# A nanobody against centromere protein M

The binder covers a surface of centromere protein M centred on a helical stretch, where a tyrosine and a leucine lie among lysines. Around it are proline-containing loops and further charged side chains.

Target sequence: MALLRPLDKLPTLDVATVLLLGTEETLLQQLGAAIIEECEGTAKIQVHMASSLPLPSDRECFRPRIDLIVFVLSLHSKYSLKTVELSLPHVDASFFLGKVCFLVTGGEMLP

Starting nanobody: DVQLVESGGGLVQPGGSLRLSCAYSGSISSDDLMDWYRQAPGKERELVAGILPGDTPDADSTNYADSVKGRFTISRDSAKNTVYLQMNSLKPEDTAVYYCNAIVGVRGETYNYWGQGTQVTVSS

Residues are numbered sequentially along each chain, not by an antibody scheme. All structures and rankings here come from computation, and no affinity has been measured. Each design is built on the current lead, initially the starting nanobody, and compared with it.

## The CDR2 and CDR3 loops

What happens when I51V is combined with E109W? The binder's I51, in CDR2, grazes target Y79, while E109 in CDR3 has no steady partner. The result is a large predicted loss. The model cannot place this design reliably, so there are no contacts to inspect, and neither edit can be blamed alone.

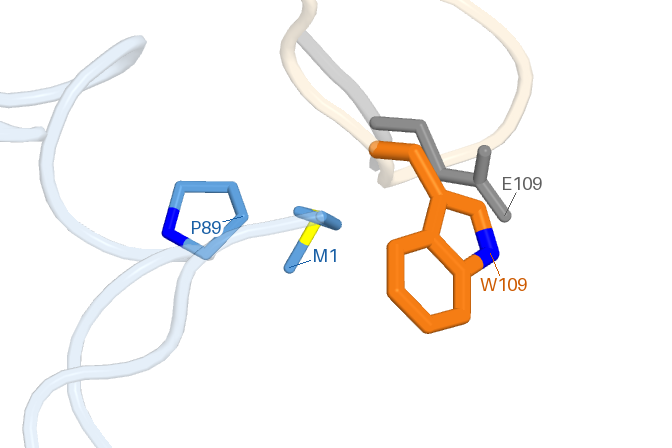
E109W near target M1 and P89, with the old side chain gray, the new one orange and target residues blue. Dashes in these pictures mark polar contacts in a single prediction; the text follows the consensus of the predictions, so the two can differ.

How does E109R fare alone, reversing the charge of that unpartnered glutamate? It ranks about level, and the lead stays. The arginine finds no lasting contact either, which suggests that the sign of the charge matters little here.

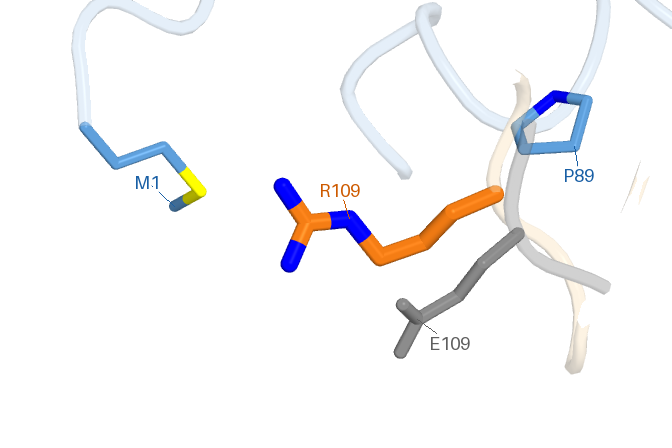
E109R near target M1 and P89.

And if E109R comes with P57A, replacing a CDR2 proline that also has no regular contact with the target? This design ranks lower. A57 stays unengaged and R109 brushes target M1. The binder's D31 gains a salt bridge to target K82, and hydrogen bonds to the backbone of target K78 and Y79 pass from binder S61 to D60. Since E109R alone is neutral, the proline may help hold the loop's shape.

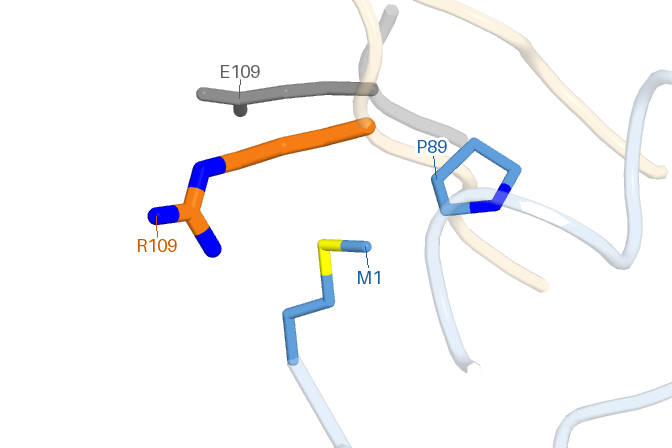
E109R, made alongside P57A, near target M1 and P89.

What does L52R do, where the binder's CDR2 leucine rests against target K78, Y79 and K82? It ranks far worse, and no dependable bound structure emerges. Leucine can lie along a tyrosine ring and the hydrocarbon stems of lysines, whereas arginine probably brings its positive charge too close to theirs.

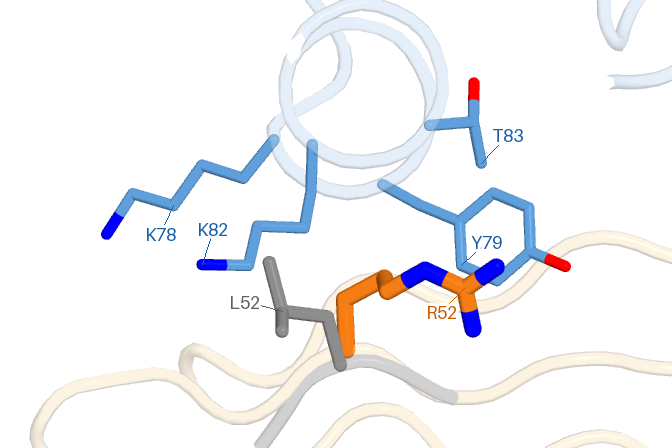
L52R, overlaid on the lead's pose, with target K78, Y79, K82 and T83.

## Around target L86 and Y79

Now consider T110A in CDR3: what follows from replacing a threonine that hydrogen-bonds to the backbone of target L86? A predicted gain, and this design becomes the current lead. Alanine gives up the bond and sits against L86. A hydrogen bond must repay the cost of stripping water from both partners, so a small nonpolar contact may be the better bargain here.

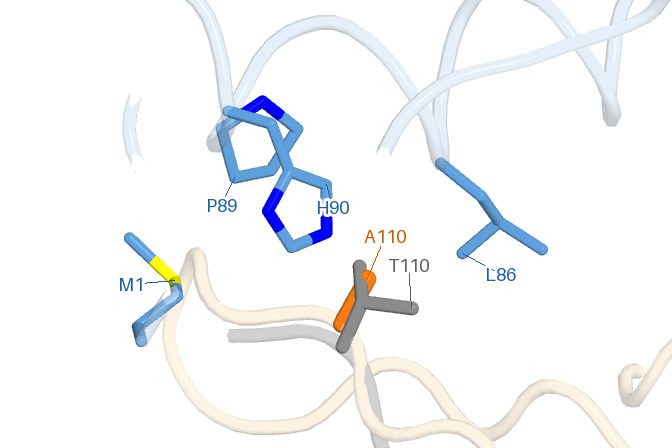
T110A with target M1, L86, P89 and H90.

What about I51V by itself, trimming the isoleucine that lightly touches target Y79? It ranks worse. Valine keeps the faint contact, but binder L33 loses target K82, and binder D60 takes over contacts from S61 around target K78 and Y79. Position 51 may therefore act indirectly, by supporting CDR2.

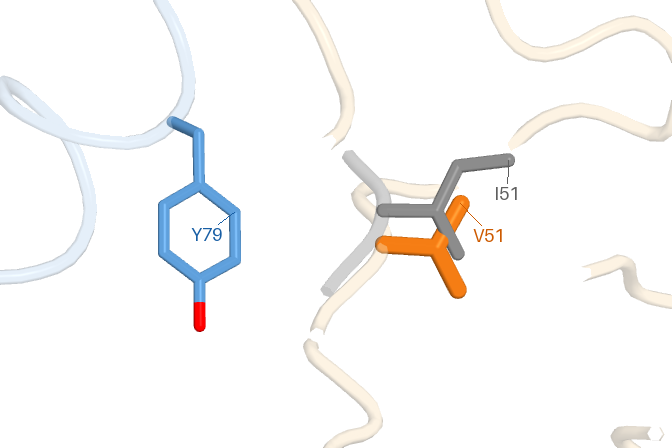
I51V beside target Y79.

How do D31N, D35S, G50S and G105S work together? In CDR1, the backbone of D31 hydrogen-bonds to target K82, and D35 bonds to target Y79. G50 in CDR2 skims Y79, and G105 in CDR3 skims target L86. The predicted loss is large, with no trustworthy placement on the target. Negative charges vanish and flexible glycines acquire side chains, but this design cannot separate those effects.

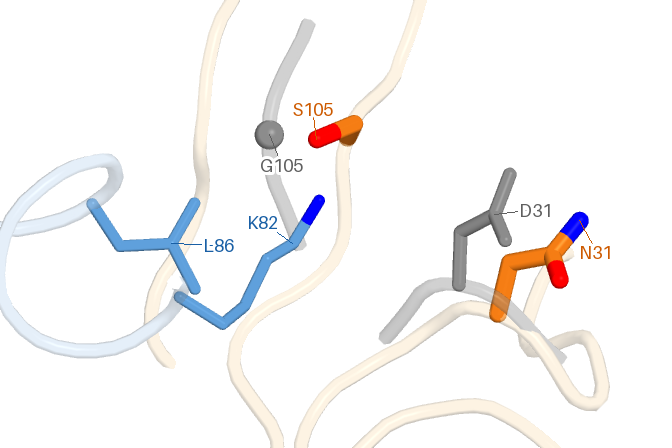
D31N and G105S, overlaid on the lead's pose, with target K82 and L86.

So what does D35S do alone, at the aspartate bonded to target Y79? It ranks far lower. Serine still bonds to Y79, and binder L33 and Y37 even gain contacts with target T83 and S51 respectively. The contacts do not explain the drop. Possibly the charged carboxylate is a better partner for the tyrosine hydroxyl, or suits the nearby lysines.

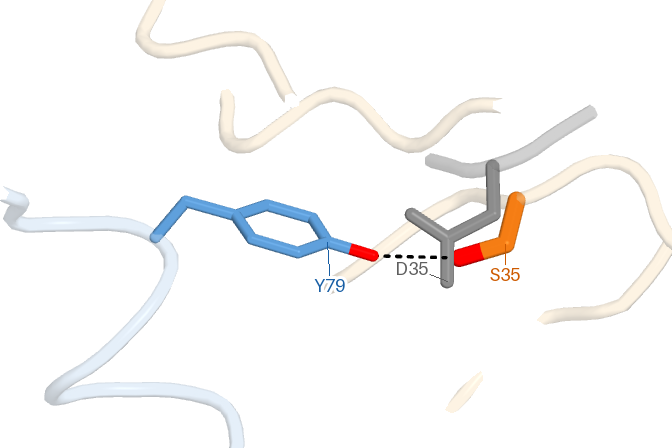
D35S beside target Y79.

## CDR1 and its neighbours along the helix

What comes of pairing D31K with I103Q? The binder's D31 has its backbone bond to target K82, and I103 in CDR3 leans on target L86. The pair ranks higher, and both edits enter the lead. K31 has no steady contact, while Q103 still meets L86. No new contact accounts for the gain, and we cannot assign it to either edit.

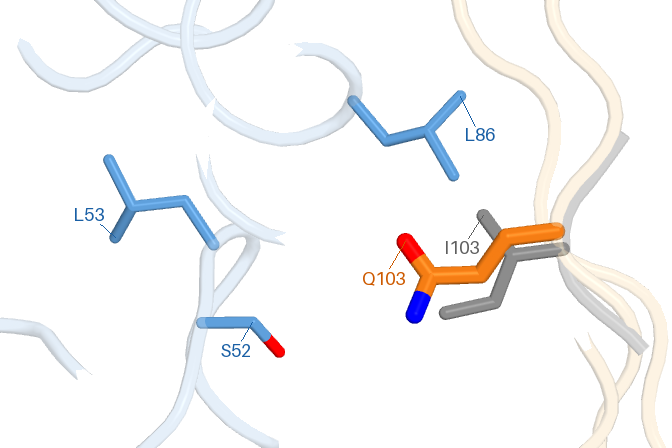
I103Q with target S52, L53 and L86.

Next, how do L33I, D35F, I51V and A110G fare together? L33 in CDR1 spans target Y79, K82 and L86. D35 bonds to and lies against Y79, I51 just reaches it, and A110 touches L86. The design ranks far worse, and its bound position is uncertain. Replacing D35 and shortening I51 have each cost something alone, so both are plausible contributors.

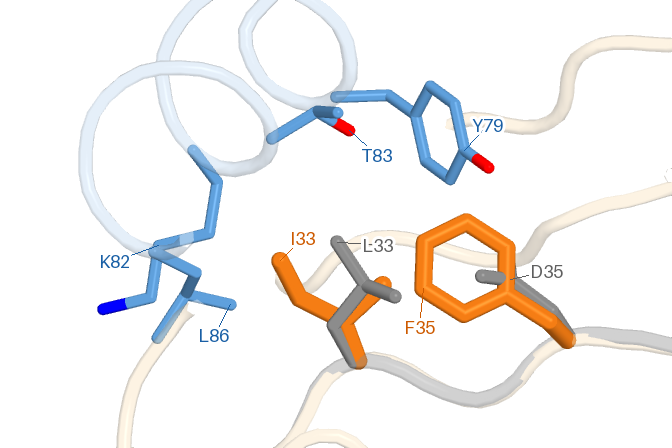
L33I and D35F, overlaid on the lead's pose, with target Y79, K82, T83 and L86.

What if L33I comes instead with K31D, P53F and R107G? L33 touches target Y79, K82 and L86, while the binder's K31, P53 in CDR2 and R107 in CDR3 have no steady partners. This brings a predicted gain, and all these edits are carried forward.

I33 keeps the leucine's contacts and adds target T83, and the restored D31 rests against K82. F53 and G107 remain unengaged. In the binder's framework, Y37 and Q39 gain hydrogen bonds to target S52 and D58 respectively, and R45 meets target P56. Meanwhile binder S61 lets go of target K78, and D35 lies less closely against Y79. A broader footprint may help, as may less positive charge facing the lysines, but no edit is isolated.

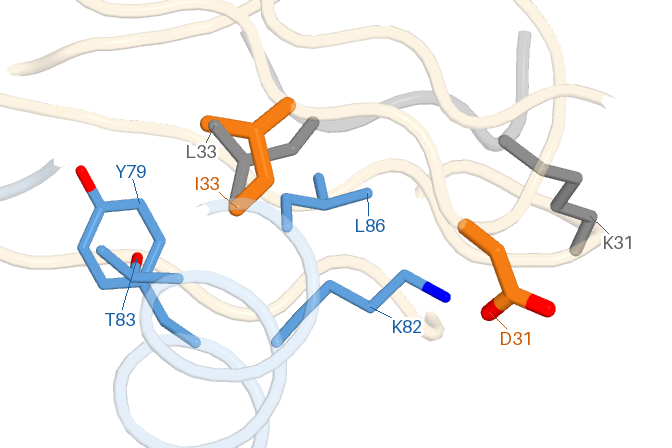
L33I and K31D with target Y79, K82, T83 and L86.

What is the effect of L52F with N112F? The binder's L52 lies against target K78, Y79 and K82, and N112 in CDR3 against target P54. A large predicted loss follows. Both rings keep those partners, and F112 adds target H90. Yet binder I33 loses target L86, A110 loses target P89, and Y37 loses its bond to target S52. Despite small gains elsewhere, the extra bulk of either ring may unsettle the fit.

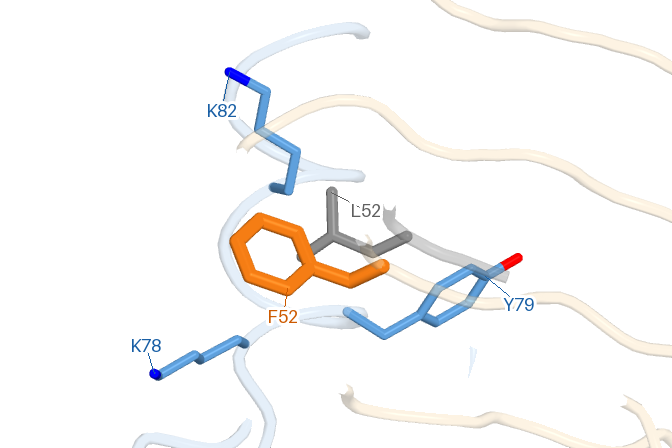
L52F with target K78, Y79 and K82.

What about I33E, where the isoleucine nestles among target Y79, K82, T83 and L86? It ranks far lower, and the model settles on no credible complex. Although K82 offers an opposite charge, the site accommodates leucine and isoleucine and appears mainly nonpolar. Burying a carboxylate there is probably costly.

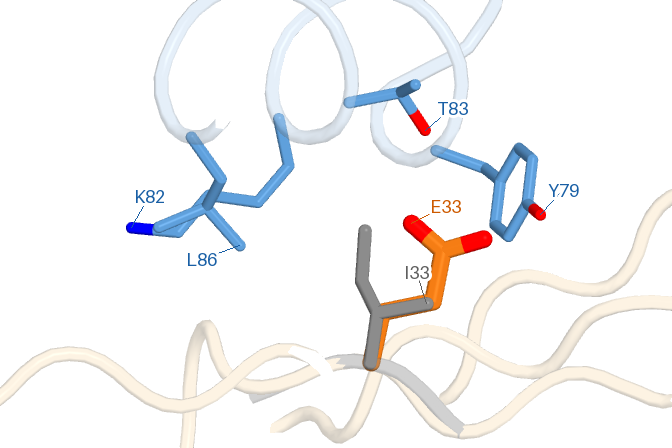
I33E, overlaid on the lead's pose, with target Y79, K82, T83 and L86.

## CDR3 and CDR2 beside the central patch

How does Q103F fare, where the glutamine now only brushes target S52 and L86? The ranking is essentially unchanged, and the lead stays. The ring makes fuller contact with both, and binder S61 and E109 pick up target K78 and M1 respectively. However, framework Y37, Q39 and E44 lose contacts with target S52, D58 and R59, so gains and losses may cancel.

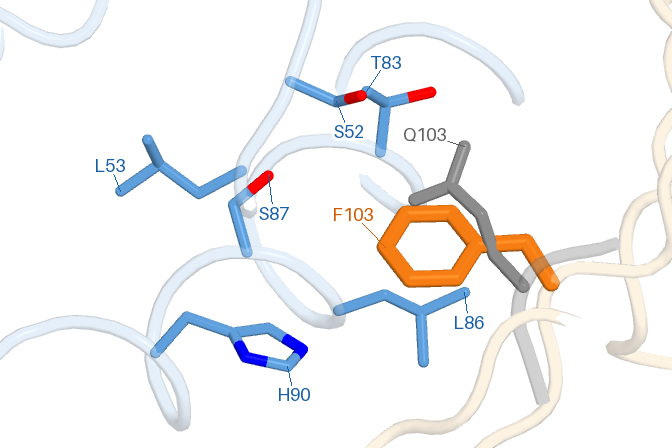
Q103F with target S52, L53, T83, L86, S87 and H90.

What does A110T do in this changed setting, with the alanine against target L86 and P89? It ranks lower. Threonine regains its bond to the L86 backbone, and its own backbone bonds to target H90. But it no longer rests on P89, and binder Q39 and R45 lose target D58 and P56. Alanine is favored in both settings, perhaps because it lets the binder sit more snugly.

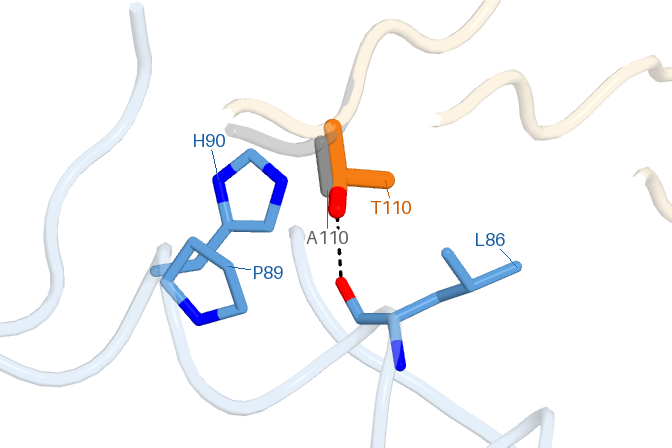
A110T with target L86, P89 and H90.

And I51L, which rearranges the branching of the side chain grazing target Y79? There is no clear predicted change, so the lead keeps isoleucine. Leucine makes the same slight contact. Given the loss with valine, size seems to matter more than branching here.

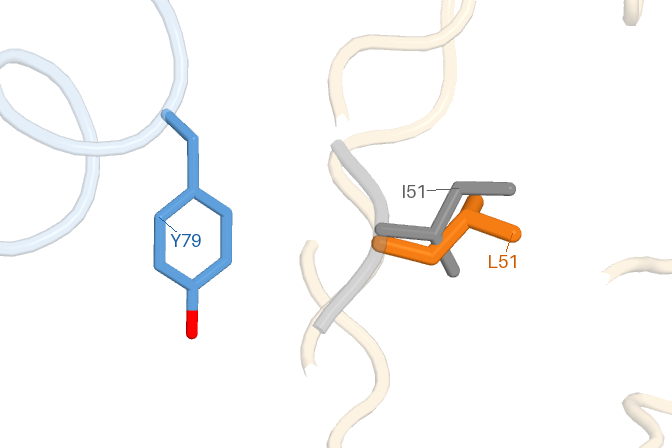
I51L beside target Y79.

## The whole interface

The best design overall carries L33I, P53F, I103Q, R107G and T110A, with position 31 back at aspartate. It ranks far higher than the start, though its predicted interface is only moderately confident.

Final nanobody: DVQLVESGGGLVQPGGSLRLSCAYSGSISSDDIMDWYRQAPGKERELVAGILFGDTPDADSTNYADSVKGRFTISRDSAKNTVYLQMNSLKPEDTAVYYCNAQVGVGGEAYNYWGQGTQVTVSS

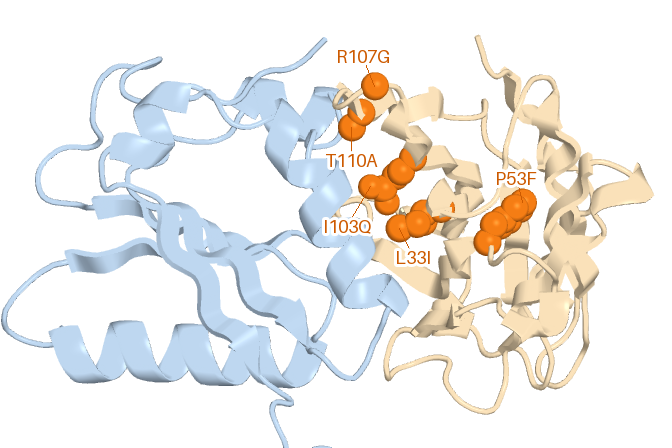
The final complex, with the target pale blue, the binder pale orange and side chains that differ from the start as orange spheres.

What does this target want from a binder? The predictions favor aliphatic side chains against its Y79, K82 and L86 helix: isoleucine at binder position 33, leucine at 52, and a small alanine at 110 beside target L86 and P89. They favor aspartate at 35 as a partner for Y79, and isoleucine or leucine at 51. The framework extends the modelled interface, with Y37 bonding to target S51 and S52, Q39 to target D58, and E44 pairing with target R59.

Binder position 103 tolerates glutamine or phenylalanine, and 109 either charge. The predictions argue against glutamate at 33, arginine at 52, serine at 35, valine at 51 and threonine at 110, and less directly against replacing P57 or adding rings at both 52 and 112. An extra contact or hydrogen bond does not by itself make a design rank higher.